# Fitting a helical minibinder to Rap1a

How does a protein grip a surface that mixes exposed backbone, broad aromatic rings and charged side chains? Nonpolar patches benefit from being covered, but polar groups pay a price for losing their water, and one binder has to accommodate both. That is the problem posed by our target, a Rap1a immunity protein domain-containing protein from Pseudomonas.

Target sequence: MKTGLMGAALAGLMWSGAAMAADPSFDGNELLGQCQIYIKLVDGGTARNDAHYDAGECGGFVLGVARSTALYGEFIPIKLKFCTPDTVTNSQLVRIVVKYLKDNPKTLSDNRTVLVWRALLDAYPCK

Starting minibinder, 91 residues: SKKLERALKKLKKNPTNENFIEFLEAMMEFIREVFNEMMEVMEELIADAKAKGSDPALLAMYEGTYGFLKSMKNSMLQASQFMKDQLEASN

The predicted pose of the binder on its target:
Amino acid sequence: MKTGLMGAALAGLMWSGAAMAADPSFDGNELLGQCQIYIKLVDGGTARNDAHYDAGECGGFVLGVARSTALYGEFIPIKLKFCTPDTVTNSQLVRIVVKYLKDNPKTLSDNRTVLVWRALLDAYPCK
Amino acid sequence: SKKLERALKKLKKNPTNENFIEFLEAMMEFIREVFNEMMEVMEELIADAKAKGSDPALLAMYEGTYGFLKSMKNSMLQASQFMKDQLEASN
């Protein structure tokens, strides 16, 4: 079997969402833990140097979902569109997500991308 | 990228679900390329900092930045895929 074909097949499986859909590490529980670390650091709290990776993962994940509306603009279906203010900070977005996750504990096993998207739709409905 | 530019032009001219899906796919490819380049730079900075025994605070900042880039790439791709799936379901 050709090495290139094998490599492409493995990359496709990893990308096609097997890791995204089925992996508990991509749910709201892990995200909530990482985002609480983020908030502790932003509030001037002390954390181990190795906690910065987890805080970074929180900040990047939340910002990535939030910025997807800017990338796709007017073409986003209205049901999926949220409208963040131009002045919103990444810290504020993270706090909104944390509150949503804490207020909705029965959904924490859901996919973290969907949970962040729901949190932003709830907080920033478009007019 | 030329693929992204062509897809955007087509979508602006004729805003169909099919053209939006093509734009989403082109954007996902662009996101992978840009973020992979940035992550490679951070991997090199982290490796160099470790080899030199750099200040732990500097290393922590590099590790945090790497986590940020990796996670932002993943969430942008997942958000794009979610939107694509919604459009396909509504066809």

All structures and binding effects here come from a computer model's assessment of the interface, not from experiment.

Binder helix 3 makes most of the contacts, running along the target helix that carries Y53, G60 and G64. Binder helices 1 and 2 cover an aromatic flank around target Y72 and F75. Each round makes one or two substitutions in the reference, the best binder so far, and they carry forward only if they bring a predicted gain.

## The central helix and its aromatic flank

Problem 1: What does F68H/M72L do in the middle of binder helix 3?

Solution: The pair gives a predicted loss. Binder F68 lies across target G56, G59, G60 and L63. Histidine keeps G56 and G60 and hydrogen-bonds to the latter's backbone, while leucine at position 72 loses target G64. Reduced coverage may be the cause, but this round cannot separate the two substitutions.

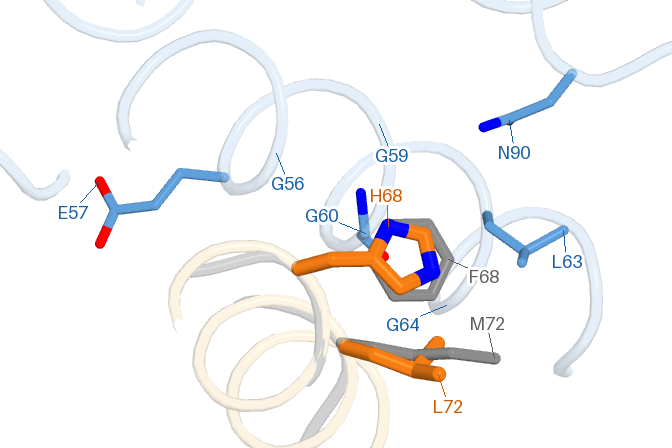
F68H/M72L, with old side chains gray, new ones orange and target residues, including G56, G60, L63 and G64, blue. Dashes in these pictures mark polar contacts in a single prediction; a bond that most other predictions lack is treated as absent in the text.

Problem 2: How does F20L fare on binder helix 2?

Solution: Predicted binding is about the same. The phenylalanine touches target Y72, F75 and I76, whereas leucine reaches only F75. The ring's extra reach appears dispensable.

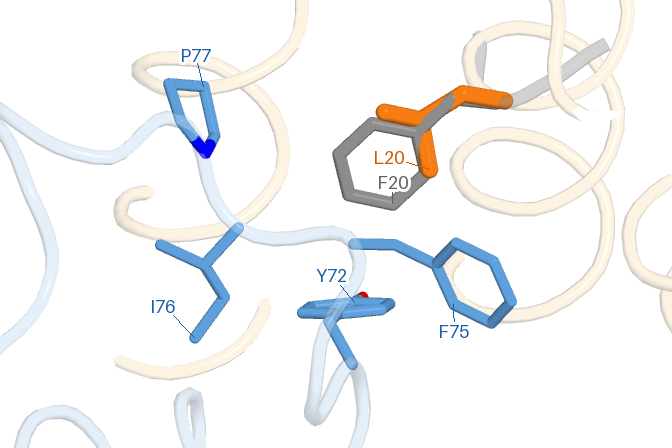
F20L beside target Y72, F75 and I76.

Problem 3: What happens with M72L alone?

Solution: This variant is expected to be a weaker binder. Methionine's flexible chain rests against target G60, L63 and G64, and the shorter, branched leucine again misses G64. Reach probably matters here, and M72L could be enough to explain the first round.

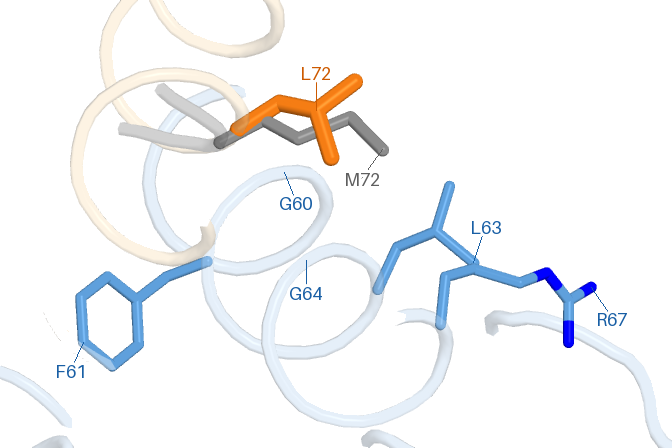
M72L near target G60, L63 and G64.

Problem 4: What comes of S71G/Q78E?

Solution: It brings a predicted gain and becomes the reference. Binder S71 sits against target E57, G60 and F61, hydrogen-bonding to the backbone of E57 and F61, while glycine only grazes them. At position 78, glutamate keeps the hydrogen bond to target T113, trades contact with target M20 for F61 and forms a salt bridge with target R112.

Elsewhere, binder Y66 and K70 settle against target Y53, and some packing on target Y72 is lost. A closer helix fit, the charge pair or both could be responsible.

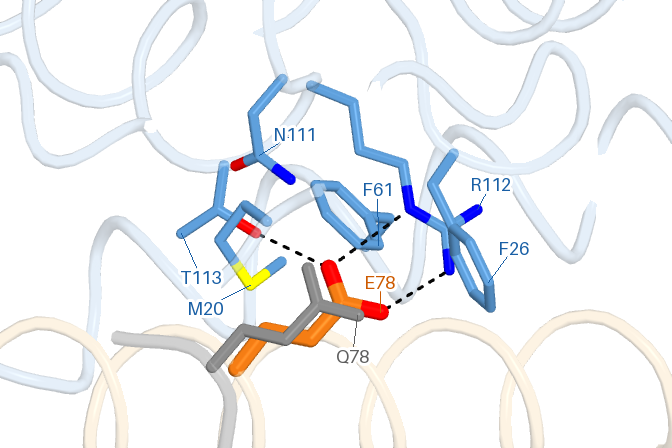
Q78E among target F61, R112 and T113.

Problem 5: What is the effect of S75G, a helical turn beyond position 71?

Solution: The result is expected to be a stronger binder, so S75G joins S71G/Q78E in the reference. Serine contacts target F61 and G64 and hydrogen-bonds to the backbone of target F61 and V65. Glycine hardly meets them, yet binder G71 gains a backbone hydrogen bond with target F61, and binder F23 and M27 return to target Y72.

Backbone hydrogen bonds to target G56 and Y72 disappear. Even so, removing the side chain may let the helices nest better, as glycine often does where helices meet.

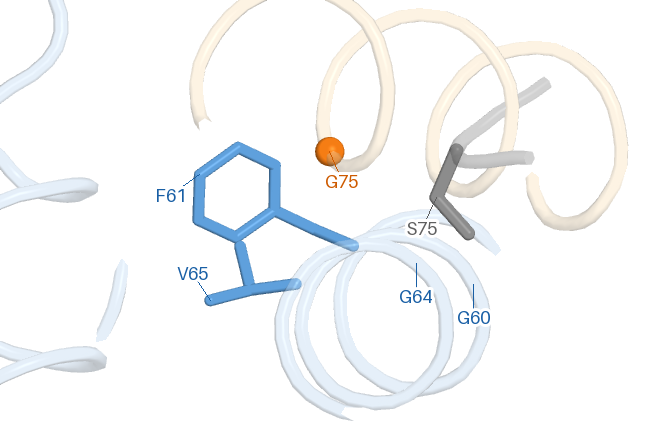
S75G opposite target F61, G64 and V65.

## Around target E57 and F61

Problem 6: How does the design respond to G67A?

Solution: There is no clear change in predicted binding. Glycine's backbone hydrogen bond with target E57 gives way to alanine's packing against target Y53, G56 and E57. This position seems to have room for a methyl group.

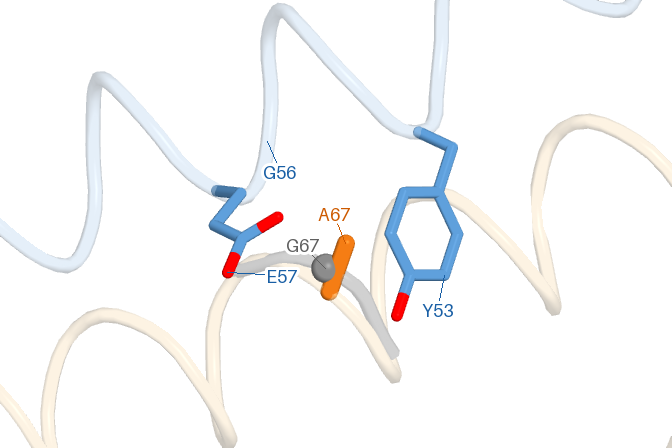
G67A next to target Y53, G56 and E57.

Problem 7: What does F30V/E63Q do across binder helices 2 and 3?

Solution: The prediction stays level. Neither residue at position 30 has a lasting target contact, and both at position 63 merely brush target Y53. The binder shifts and its G67 loses the backbone hydrogen bond to target E57, apparently at little net cost.

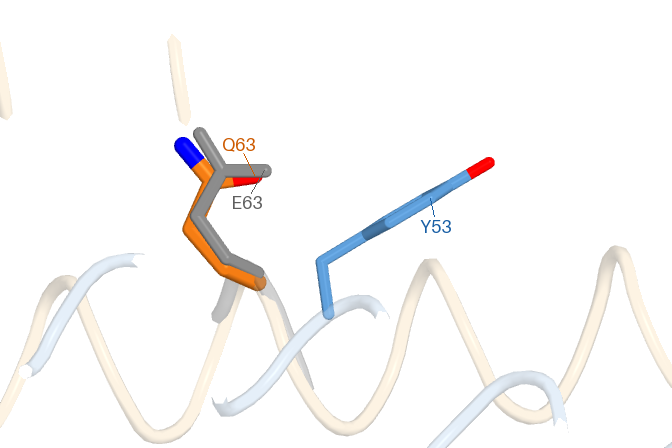
E63Q near target Y53.

Problem 8: Where does E63Y/F68Q leave the design?

Solution: It is expected to bind about as well as the reference. Tyrosine at 63 only skims target N49, H52 and Y53, so it remains peripheral, like the glutamate. Glutamine at 68 keeps only target G56 from the ring's broad footprint, and the binder repositions. Binder F68 may matter less than its contacts suggest.

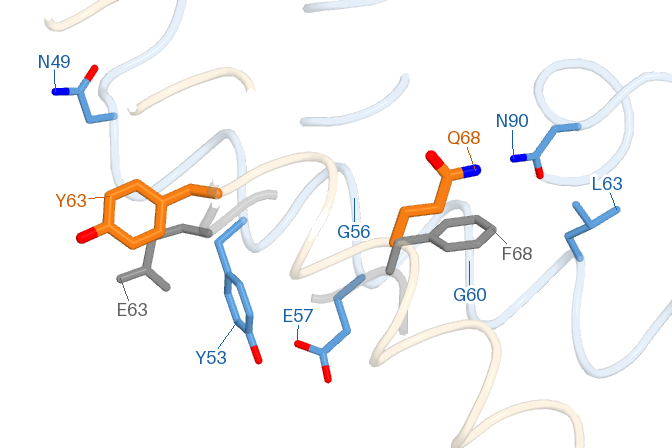
E63Y/F68Q with target N49, Y53, G56 and G60.

Problem 9: What follows from G71M/E78Y?

Solution: A predicted loss follows. Methionine at 71 contacts target F26, E57, G60, F61 and R112, but the backbone hydrogen bonds from binder positions 67, 71 and 72 vanish. Tyrosine at 78 lies against target F26 and T113, giving up the salt bridge to R112 and the hydrogen bond to T113.

A new salt bridge between binder K70 and target E57 does not offset this. Bulk between the helices and the missing charge are both plausible causes.

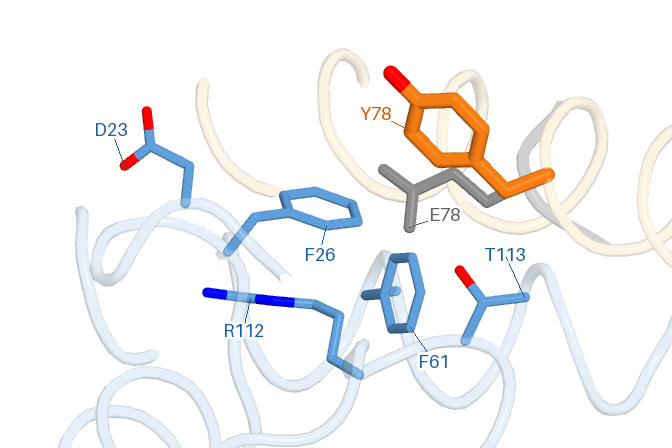
E78Y beside target F26, R112 and T113.

Problem 10: How does N74W compare with the reference?

Solution: The two are computed to bind similarly. Asparagine makes glancing contact with target E57, F61 and R112, while tryptophan reaches target D23. Around target Y72, hydrogen bonds appear and packing is lost, changes that may cancel.

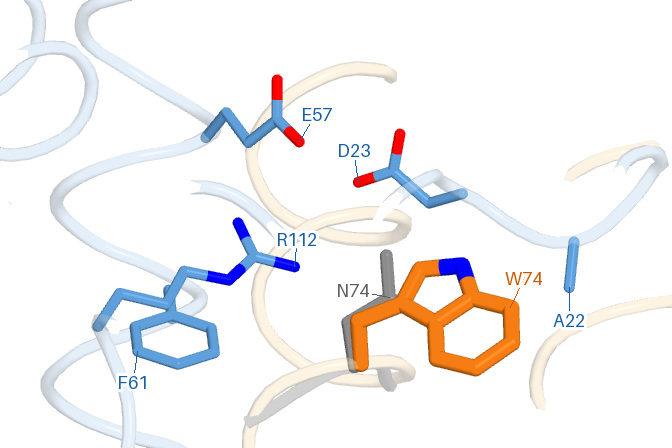
N74W with target D23, E57, F61 and R112.

## From target G60 to the Y72 and W117 patch

Problem 11: What happens when M72Y/M76L replaces two methionines?

Solution: Predicted binding holds steady. Tyrosine at binder position 72 preserves the backbone hydrogen bond to target G60 and the packing on G60, L63 and G64, and adds target R67. Leucine at 76 retains target G64 and L71. Unlike leucine at 72, tyrosine still spans the methionine's footprint, which supports the idea that reach matters there.

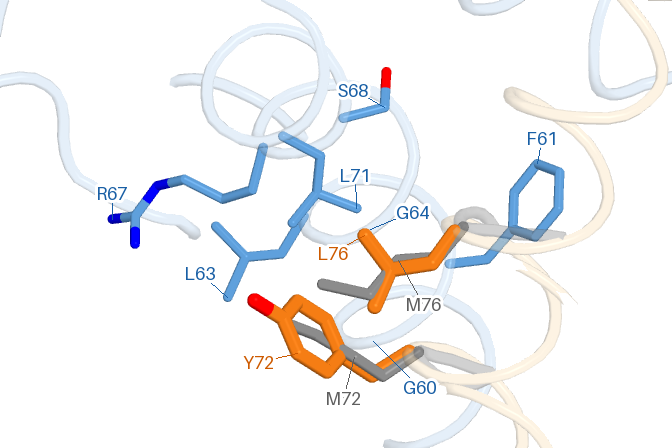
M72Y/M76L near target G64, R67 and L71, with the old binder overlaid on the new pose.

Problem 12: What does the polar substitution L24N do?

Solution: It makes little difference to the prediction. Leucine packs against target Y72, whereas asparagine hydrogen-bonds to it, and binder K12 and M83 pick up contacts nearby. With both a ring and a hydroxyl, the tyrosine can apparently partner either side chain.

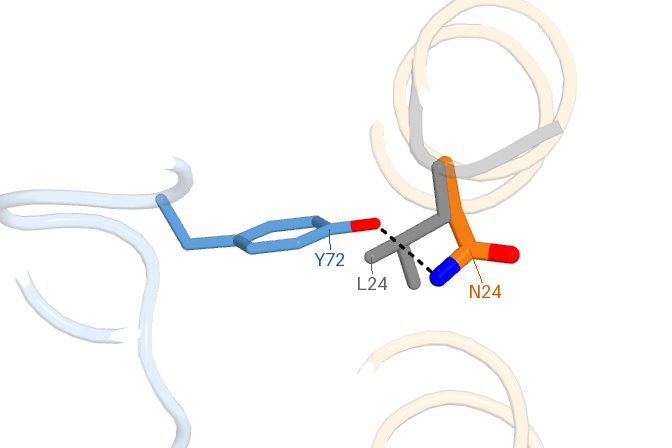
L24N beside target Y72.

Problem 13: What if G71S puts the starting serine back?

Solution: The design is expected to be a weaker binder. Serine recovers its contacts with target E57, G60 and F61, including its hydrogen bonds, but the backbone-to-backbone bonds from binder positions 67, 71 and 72 are lost. This isolates a preference for glycine at 71 in the reference. Even a small side chain probably props the helices apart.

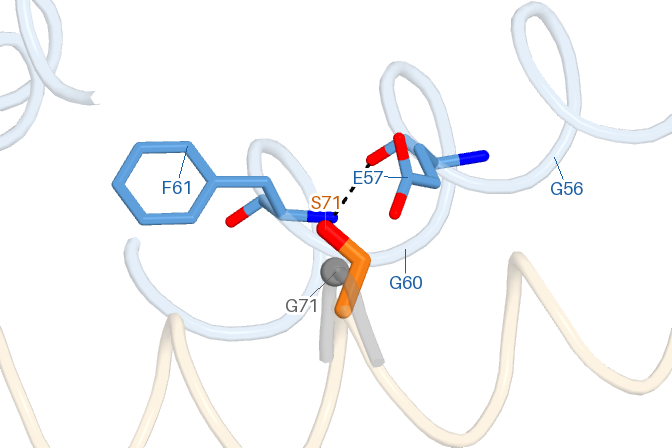
G71S facing target E57, G60 and F61.

Problem 14: How does M76L/F82Y turn out?

Solution: Neither a gain nor a loss is predicted. Leucine at 76 again matches methionine's contacts with target G64 and L71. Tyrosine at 82 covers target L80, V114 and W117 just as phenylalanine does, so the nonpolar packing looks preserved.

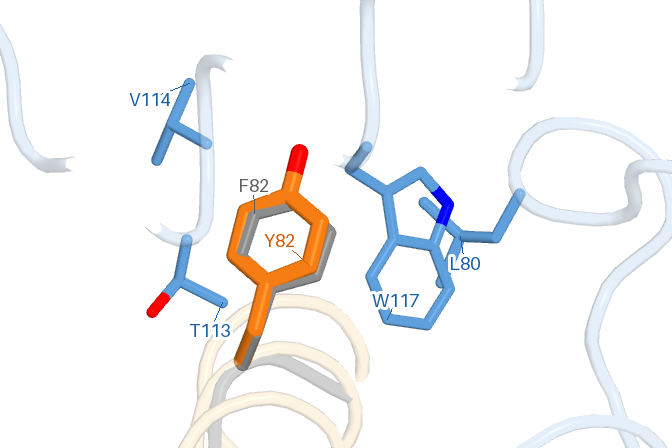
F82Y against target L80, V114 and W117.

Problem 15: What does L11V/F23Y do on the aromatic flank?

Solution: Modelled binding is essentially unchanged. Valine, like leucine, touches target F75. Tyrosine at 23 keeps the ring contact with target Y72 and adds a hydrogen bond to the backbone of target L71, which may only repay the cost of taking its hydroxyl out of water.

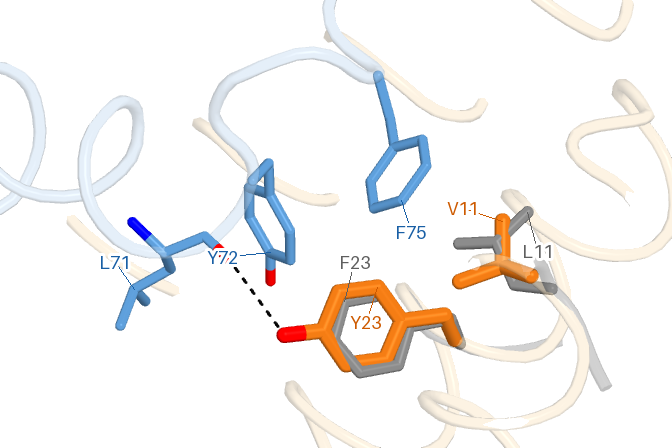
L11V/F23Y with target L71, Y72 and F75.

## The Y53 side of the target

Problem 16: What is the outcome of F68S/K70Q?

Solution: The pair is predicted to be roughly neutral. Serine at 68 shrinks the ring's footprint to target G56 and hydrogen-bonds to its backbone. Glutamine at 70 stays against target Y53 without lysine's hydrogen bond. The contacts do not explain why so much can be given up.

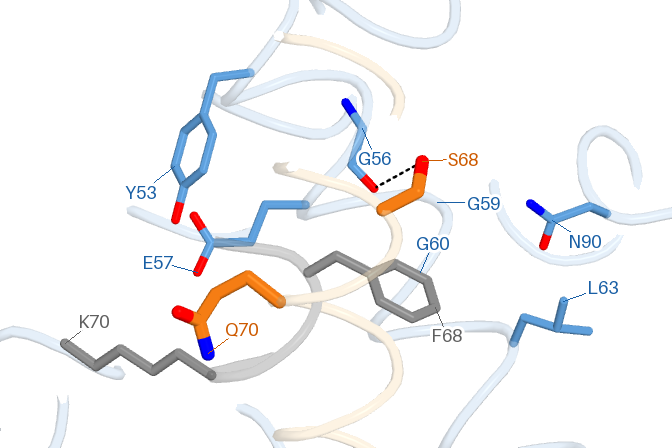
F68S/K70Q near target Y53, G56 and G60.

Problem 17: What does E63Q do by itself?

Solution: Expected binding barely moves. Glutamate only brushes target Y53, and glutamine is similarly loose beside target N49, D50 and Y53. The charge at this edge seems unimportant.

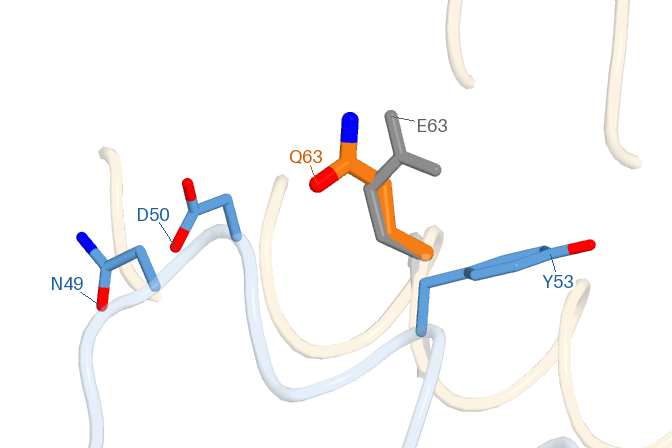
E63Q alongside target N49, D50 and Y53.

Problem 18: How does K70W fare?

Solution: It is on a par with the reference in predicted binding. Lysine's packing and hydrogen bond with target Y53 are replaced by tryptophan's contact with target E57, perhaps an even trade.

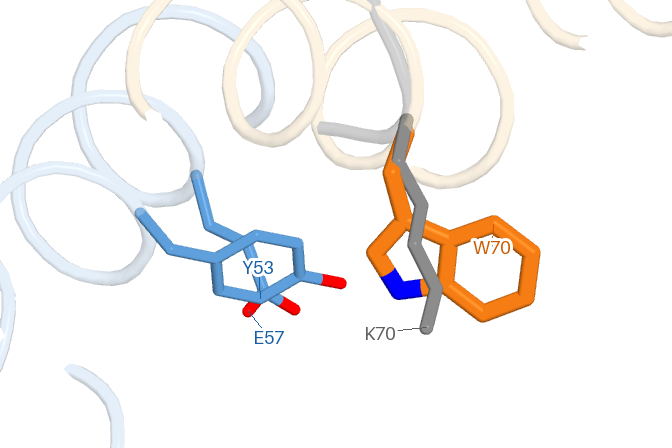
K70W with target Y53 and E57, the old binder superimposed on the new pose.

Problem 19: What about A57S on binder helix 3?

Solution: No real change is predicted. Neither alanine nor serine makes a persistent target contact, so the added hydroxyl presumably has little to influence.

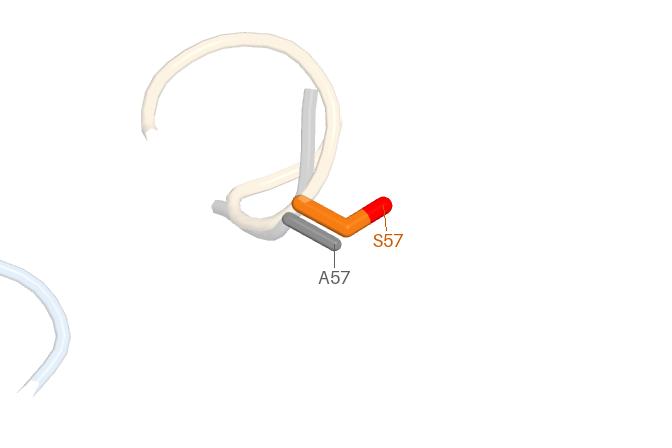
A57S, with no target residue close enough to show.

## What the target wants from a binder

The best design overall is the reference from round 5, carrying S71G/S75G/Q78E. It shows a large predicted gain over the start, and its interface is modelled with confidence.

Final sequence: SKKLERALKKLKKNPTNENFIEFLEAMMEFIREVFNEMMEVMEELIADAKAKGSDPALLAMYEGTYGFLKGMKNGMLEASQFMKDQLEASN

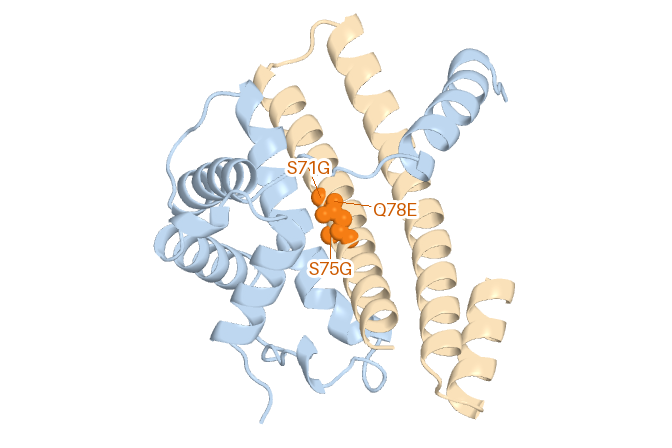
The final complex, with the target pale blue, the binder pale orange and the S71G/S75G/Q78E positions as orange spheres.

The predictions favor a binder helix that lies close against the target's glycine-rich helix, with glycine at binder positions 71 and 75. Each is preferred to serine in a direct comparison, despite serine's hydrogen bonds. Beside them, position 72 favors a side chain that reaches target G64, such as methionine or, alongside M76L, tyrosine. Glutamate at 78 complements target R112 and T113, although its contribution is never tested alone.

Around this core, binder F20, M27, M76, F82 and M83 cover the largely nonpolar surface around target L71, Y72, F75 and W117. The conservative swaps tried in this group leave predicted binding level, as do more varied changes at binder positions 63, 70 and 74.

The predictions argue against serine at 71 or 75, leucine at 72 and the bulky G71M/E78Y pair. They favor getting the central helices to fit closely over adding hydrogen bonds or large rings at the edges.